# Designing a nanobody against an FtsK gamma domain

The site on this FtsK gamma domain-containing protein from Bacillota mixes hydrophobic side chains near the end of a helix with acidic and basic neighbours. A binder has to cover the greasy surface while accommodating charges that are costly to take out of water.

Target sequence: MNFFEDELMKEAISEVLRQQKASTTMLQRRFHIGYNRAHRLIQHMETMGIISGKNGYEARKIIMDEGDVIFKYLR

Starting nanobody (VHH): EVQLVESGGGLVQAGGSLRLFCAASGFTISNYVLAWLRQAPGKRREWVAMIDVDGSANYADSVKDRFTISRDNAKNTVSLQMNSLKPEDTAIYFCAADRVTADDPRGGERHWGQGTQVTVSS

Computed backbone of the complex, before any changes:
Amino acid sequence: MNFFEDELMKEAISEVLRQQKASTTMLQRRFHIGYNRAHRLIQHMETMGIISGKNGYEARKIIMDEGDVIFKYLR
Amino acid sequence: EVQLVESGGGLVQAGGSLRLFCAASGFTISNYVLAWLRQAPGKRREWVAMIDVDGSANYADSVKDRFTISRDNAKNTVSLQMNSLKPEDTAIYFCAADRVTADDPRGGERHWGQGTQVTVSS
Repeated sequence: MNFFEDELMKEAISEVLRQQKASTTMLQRRFHIGYNRAHRLIQHMETMGIISGKNGYEARKIIMDEGDVIFKYLR
Repeated sequence: EVQLVESGGGLVQAGGSLRLFCAASGFTISNYVLAWLRQAPGKRREWVAMIDVDGSANYADSVKDRFTISRDNAKNTVSLQMNSLKPEDTAIYFCAADRVTADDPRGGERHWGQGTQVTVSS
């Protein structure tokens, strides 16, 4: 699976790390993109193991070590 | 002993330029991915630039086209040329290195520098 087919993927990951927050709304506002594109970026980060899955009302958490995210996915 | 030591920080006026250097000792950078990060007052550390073993570079949007990361394997250094500096670039700048193995990027060896202060005045 090519998680980086969307050209925004690296910047979206970087923004999630910067804000310590992972939501479709945040990405929509930051990058001026629609819901479906923002949702796909979030789903890819979950699949990559960067953020937690959905858990009711609870915010998604960053679960991968910052250094691992940077050196694994932002190179 | 393994170290990364940053230098070249200082006070510079907005619109100015500054070049940071990071010298590695105790290991050879040729098999390492190298990065610059920064931490502004009251903010979390953020990724700025990265350069892979083959010399390919990536940048955060906020610094793209203003900053250039370079590596010099012969001198065992990585540098960051910072042009068109803005007050929001004020931060402690850190270099980092990670030795990524071909089969397991997580299995690599990672080193961090202690940082150098960059202050951009208006």

All structures and outcomes here are computed, and none has been checked by experiment. Numbering runs sequentially along each chain and follows no antibody scheme. Each mutant is made from, and compared with, the best design so far, called the template. Edited positions always belong to the binder.

## Ala97Tyr/Arg106Asn

In the Ala97Tyr/Arg106Asn mutant, predicted recognition of the target is far poorer. In the template's CDR3, Ala97 grazes target Phe71 and Arg106 rests against target Asp68. The mutant cannot be placed reliably, so its contacts offer no explanation, and neither edit is kept.

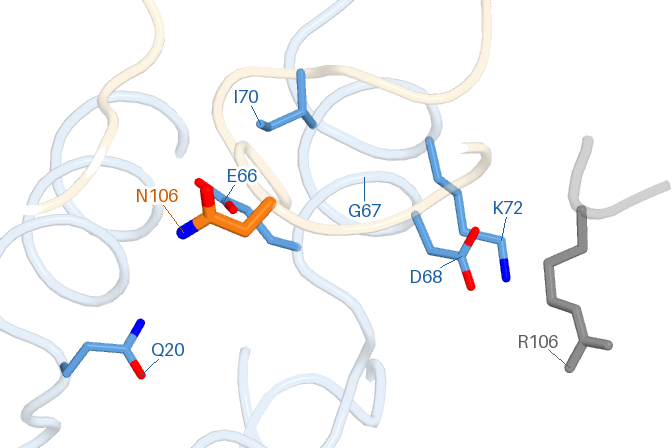
Arg106Asn laid onto the template's pose near target Gly67, Asp68 and Lys72, with the old side chain gray, the new one orange and target residues blue. Throughout, dashed lines are the polar contacts of just the one model drawn; only those that persist from model to model count as bonds in the text.

## Asn58Thr/Arg106Asn/Arg110Thr

Per the model, Asn58Thr/Arg106Asn/Arg110Thr probably lowers affinity sharply. The edits replace Asn58, which hydrogen-bonds to the backbone of target Arg75, and Arg110, which forms salt bridges with target Asp65 and Asp68. No dependable pose emerges. Arg106Asn is shared with the previous mutant, making it a suspect, though an unproven one.

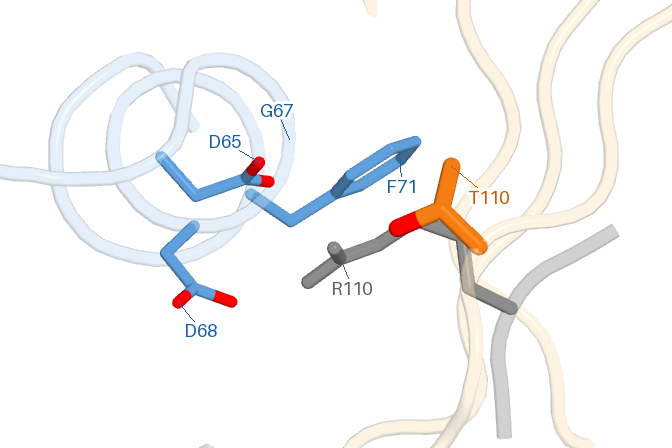
Arg110Thr beside target Asp65, Gly67, Asp68 and Phe71.

## Ala96Phe/Ala97Phe

In our computational screen, Ala96Phe/Ala97Phe is predicted to weaken binding greatly. Ala96 lies against target Phe71, and Ala97 just reaches it. Two added rings may overfill this space, although the mutant's position is too uncertain to show a clash.

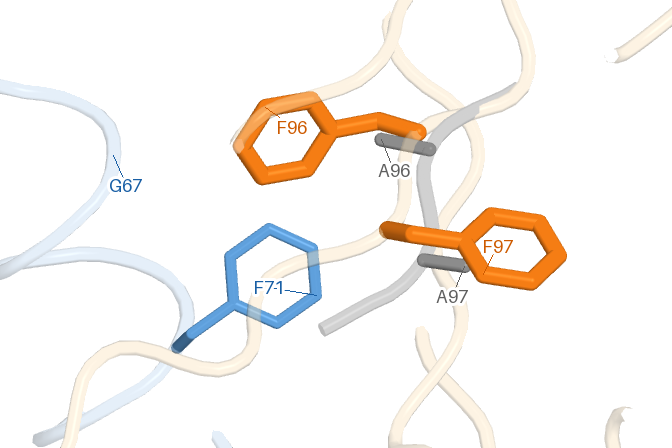
Ala96Phe/Ala97Phe laid onto the template's pose, with target Gly67 and Phe71.

## Met50Leu

In the Met50Leu mutant, modelled recognition is better. In CDR2, methionine contacts target Ile70, Phe71 and Arg75, whereas leucine contacts Ile70, Leu74 and Arg75. Elsewhere, binder Leu37 meets target Ile70, binder Asn58 bonds to the backbone of target Leu74, and binder Asp61 pairs with target Arg30. The branched, less flexible leucine may seat the hydrophobic patch better. This mutant becomes the template.

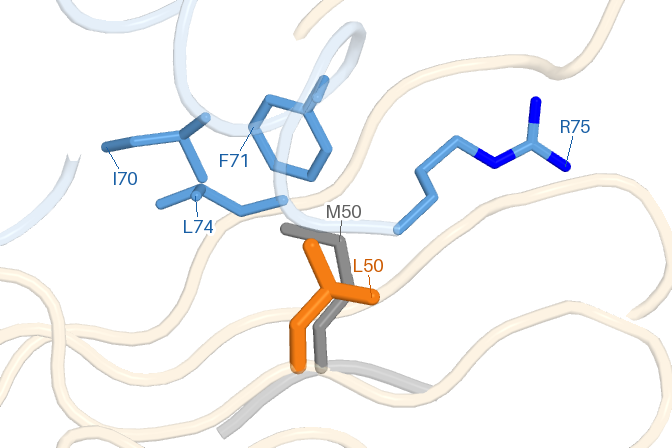
Met50Leu among target Ile70, Phe71, Leu74 and Arg75.

## Asp98Arg

Per the model, Asp98Arg probably lowers affinity. This CDR3 position stays against target Phe71 and gains a salt bridge to target Asp68. However, binder Arg45 loses its bridge to target Glu66, and binder Arg110 leaves target Gly67. Since Arg110 already pairs with Asp68 in the template, the two arginines may compete.

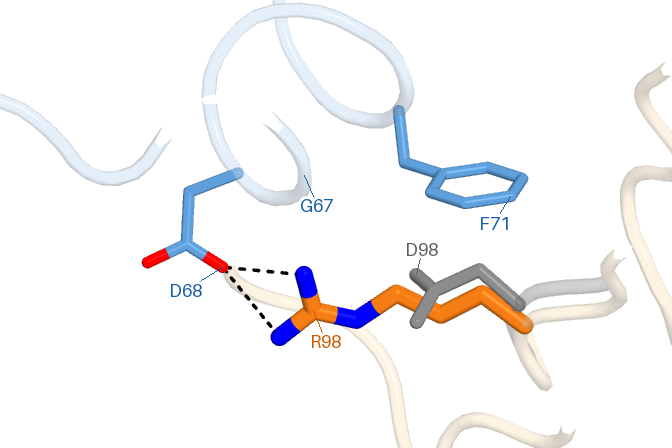
Asp98Arg with target Gly67, Asp68 and Phe71.

## Leu50Asn

In our screen, Leu50Asn is predicted to weaken binding. Asparagine hydrogen-bonds to the backbone of target Leu74 but gives up leucine's packing against target Ile70, Leu74 and Arg75. The polar bond apparently does not repay the lost hydrophobic cover.

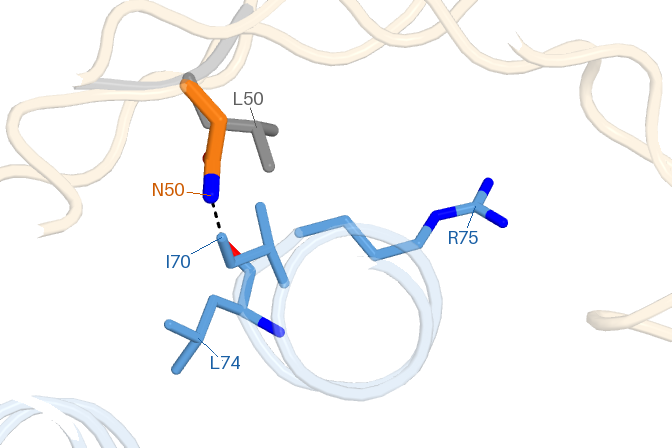
Leu50Asn beside target Ile70, Leu74 and Arg75.

## Leu50Val/Asp98Tyr

In the Leu50Val/Asp98Tyr mutant, predicted recognition is poorer. The shorter valine no longer reaches target Leu74, while tyrosine touches target Gly67 as well as Phe71. Binder Trp47 gains hydrogen bonds, but binder Ala35 and Arg45 lose their contacts with target Phe71 and Glu66, respectively. Either edit could be responsible.

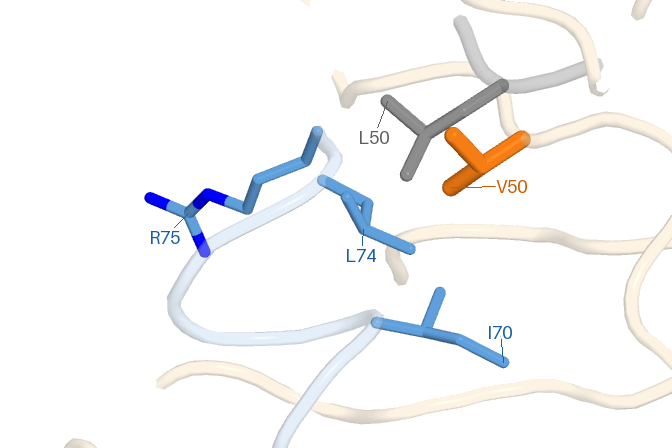
Leu50Val with target Ile70, Leu74 and Arg75.

## Asn58Trp/Ala96Tyr/Asp98Phe

Per the model, Asn58Trp/Ala96Tyr/Asp98Phe probably lowers affinity severely. In the template, Asn58 bonds to the target backbone at Leu74 and Arg75, while Ala96 and Asp98 touch target Phe71. Crowding by the aromatic rings is plausible, but there is no trustworthy complex to inspect.

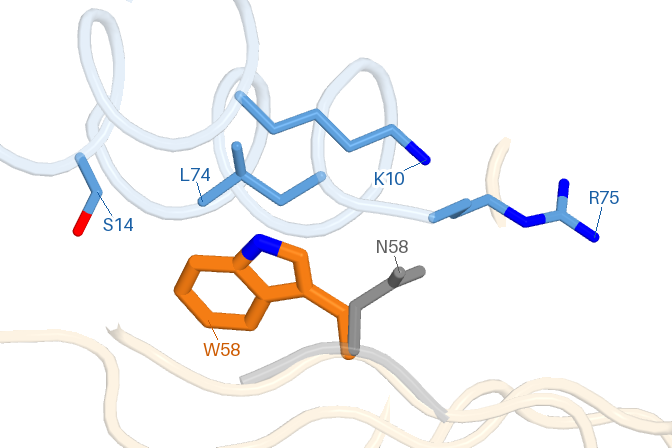
Asn58Trp laid onto the template's pose, with target Lys10, Ser14, Leu74 and Arg75.

## Asn58Thr/Val100Arg/Arg110Thr

In our screen, Asn58Thr/Val100Arg/Arg110Thr is predicted to leave binding about unchanged. Thr58 retains the backbone bond to target Leu74. Position 110 loses its salt bridges to target Asp65 and Asp68, while Arg100 in CDR3 pairs with Asp68 and lies along target Phe71 and Lys72. Gains and losses may cancel, and the template stays.

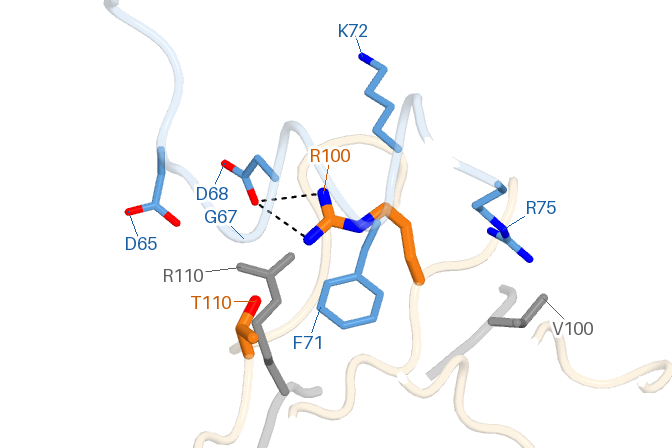
Val100Arg and Arg110Thr with target Asp65, Asp68, Phe71, Lys72 and Arg75.

## Asn58Thr

In the Asn58Thr mutant, modelled recognition is intact. Threonine keeps the hydrogen bond to the backbone of target Leu74 and drops the one to Arg75, suggesting that the latter is dispensable. The template is unchanged.

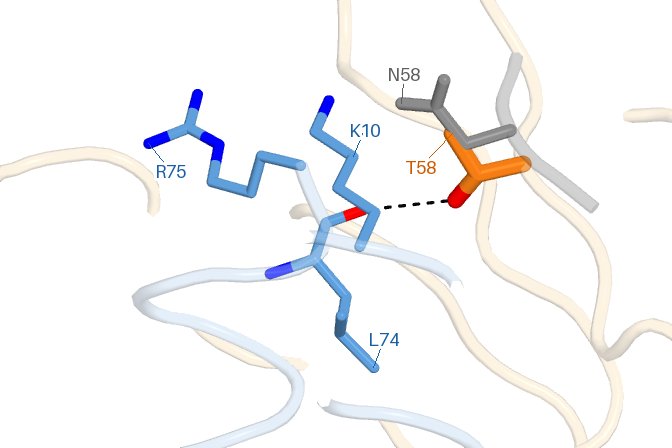
Asn58Thr near target Lys10, Leu74 and Arg75.

## Pro105Gln

Per the model, Pro105Gln probably makes little difference to affinity. This CDR3 proline only brushes target Lys72, and glutamine finds no lasting partner, as might be expected at the rim of an interface. The edit is not kept.

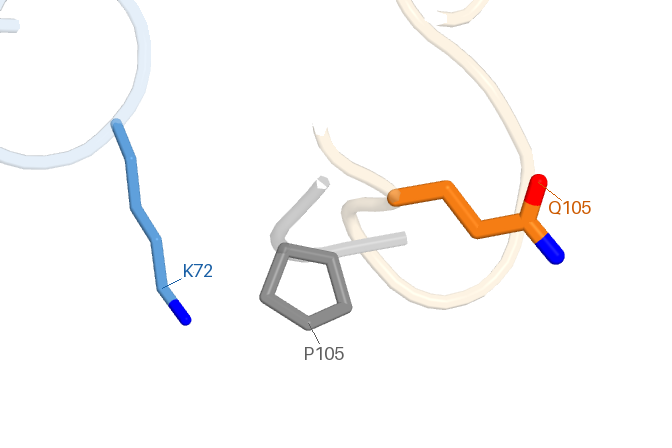
Pro105Gln beside target Lys72.

## Asn58Asp

In our screen, Asn58Asp is predicted to weaken binding greatly. The backbone bonds to target Leu74 and Arg75 disappear, leaving only glancing contact with target Lys10 and Leu74. Asparagine and threonine can donate a hydrogen bond to a backbone carbonyl, whereas charged aspartate cannot, which probably explains the difference.

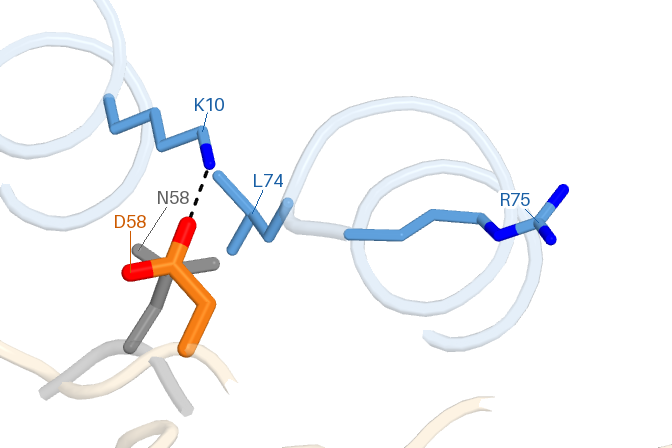
Asn58Asp with target Lys10, Leu74 and Arg75.

## Val33Ala/Asn58Thr/Val100Gln

In the Val33Ala/Asn58Thr/Val100Gln mutant, predicted recognition is better. Ala33 in CDR1 keeps target Phe71 but releases target Arg75, which Gln100 only skims. Thr58 now lies against that arginine while bonding to the backbone of target Leu74, and binder Leu50 gains contact with Phe71. Asn58Thr alone is neutral, so the gain presumably needs at least one of the other edits. All three enter the template.

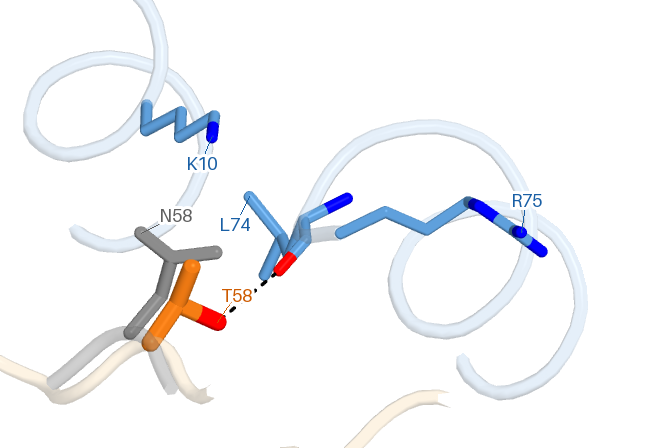
Asn58Thr beside target Lys10, Leu74 and Arg75.

## Asp98Arg/Arg110Thr

Per the model, Asp98Arg/Arg110Thr probably boosts affinity. Arg98 forms a salt bridge with target Asp68 and rests on target Phe71. Thr110 gives up the bridges to target Asp65 and Asp68 but stays against Gly67 and Phe71, and binder Trp112 meets target Glu66.

Asp98Arg is unfavorable in the earlier mutant that retains Arg110, so removing a competing arginine may be what lets it help, although the template has also changed in between. Both edits are carried forward.

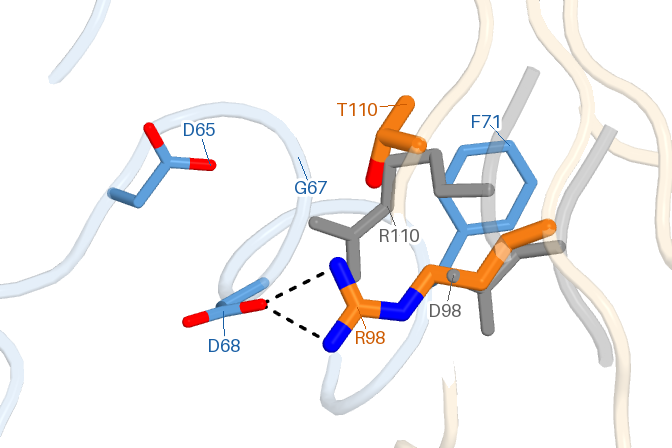
Asp98Arg/Arg110Thr with target Asp65, Gly67, Asp68 and Phe71.

## Gln100Arg

In our screen, Gln100Arg is predicted to strengthen binding. In the current template, Gln100 hydrogen-bonds to target Arg75. Arginine instead bonds to the backbone of target Phe71, which seems to outweigh placing a positive charge near Arg75. This mutant becomes the template.

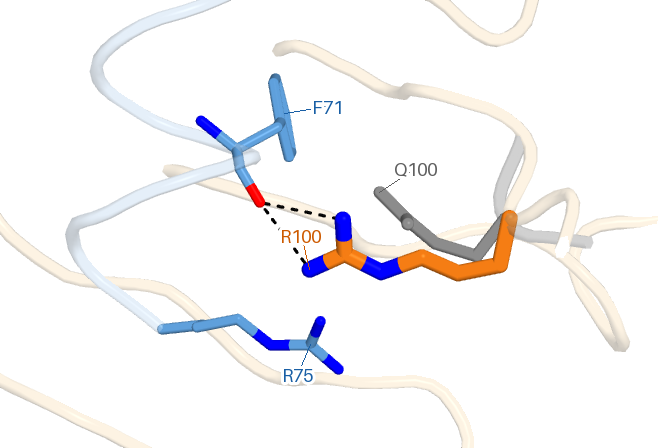
Gln100Arg with target Phe71 and Arg75.

## Ala35Val/Thr58Tyr/Arg100Val

In the Ala35Val/Thr58Tyr/Arg100Val mutant, modelled recognition is far poorer. The edits enlarge a CDR1 alanine that touches target Phe71 and replace side chains that bond to the target backbone at Leu74 and Phe71. Crowding and lost bonds are both possible causes, but no reliable pose distinguishes them.

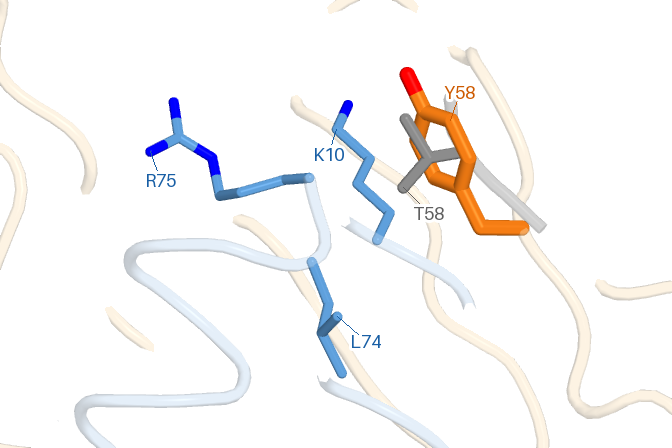
Thr58Tyr near target Lys10, Leu74 and Arg75.

## Leu50Tyr

Per the model, Leu50Tyr probably lowers affinity sharply. Leucine fits against target Ile70, Phe71 and Arg75, whereas the tyrosine mutant finds no convincing placement. Its long, rigid side chain is probably too large for the space.

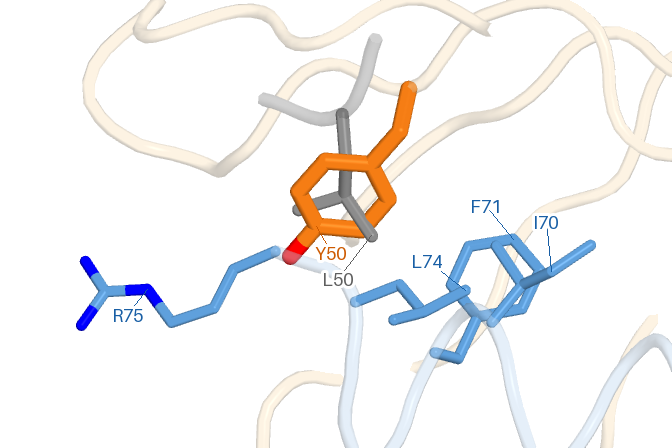
Leu50Tyr among target Ile70, Phe71, Leu74 and Arg75.

## Leu50Tyr/Asp52Val

In our screen, Leu50Tyr/Asp52Val is predicted to weaken binding greatly. Besides replacing the leucine, it removes the CDR2 acid that pairs with target Arg75, and the pose is again uncertain. Leu50Tyr is so damaging alone that this says little about position 52.

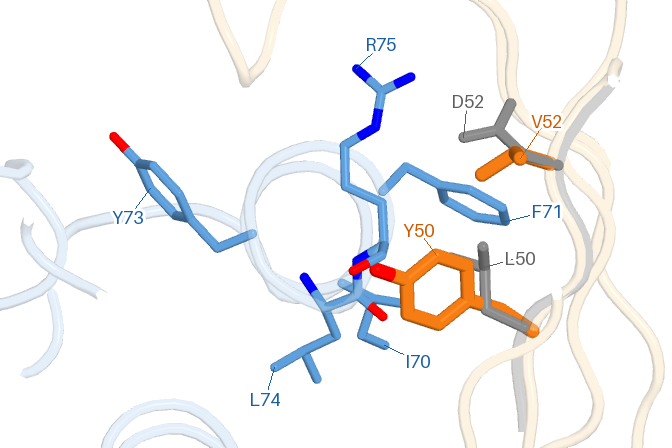
Leu50Tyr/Asp52Val laid onto the template's pose, with target Ile70, Phe71, Leu74 and Arg75.

## Asp52Gly

In the Asp52Gly mutant, predicted recognition is far poorer. Glycine offers nothing in place of the salt bridge to target Arg75, and binder Arg100 loses its bond to the backbone of target Phe71. Asp52 may both hold Arg75 and offset its charge, letting Arg100 approach.

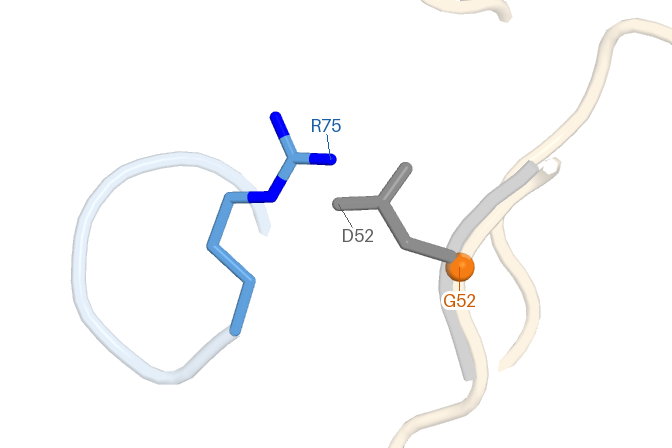
Asp52Gly beside target Arg75.

## Val33Ala/Met50Leu/Asn58Thr/Asp98Arg/Val100Arg/Arg110Thr

These edits together make the best design overall, which has a confidently modelled interface and is predicted to bind far better than the starting nanobody.

Final sequence: EVQLVESGGGLVQAGGSLRLFCAASGFTISNYALAWLRQAPGKRREWVALIDVDGSATYADSVKDRFTISRDNAKNTVSLQMNSLKPEDTAIYFCAARRRTADDPRGGETHWGQGTQVTVSS

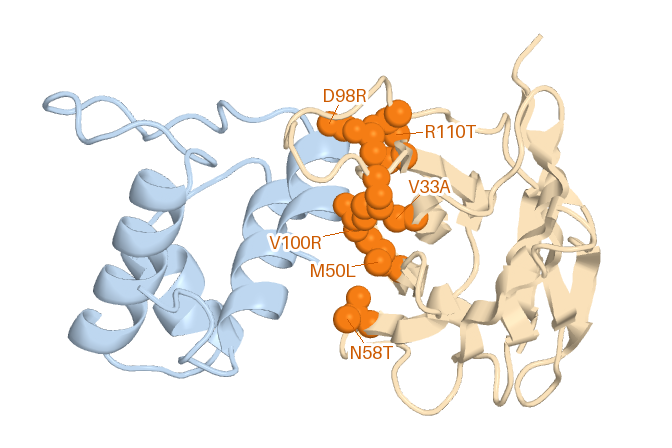
The whole final complex, with the target pale blue, the binder pale orange and side chains that differ from the start as orange spheres.

## What this target wants from a binder

The predictions favor close, modestly sized packing around target Ile70, Phe71 and Leu74. Binder alanines 33, 35 and 96 accommodate the Phe71 ring, and leucine is the best residue tried at position 50. The binder's framework extends the surface: Leu37 and Trp47 cover target Ile70 and Leu74, while Arg45 and Glu46 pair with target Glu66 and Arg18.

Around this core, they favor Asp52 opposite target Arg75, a small hydrogen-bond donor such as threonine or asparagine at 58, and arginine at 100 reaching the target backbone. Target Asp68 appears best served by a single arginine, preferably at binder position 98 with threonine at 110.

The predictions argue against losing the acid at 52, adding one at 58, or putting asparagine or tyrosine at 50. Aromatic residues at 58, 96 and 97, along with Arg106Asn, also warrant caution, although each is seen only in combination with other edits.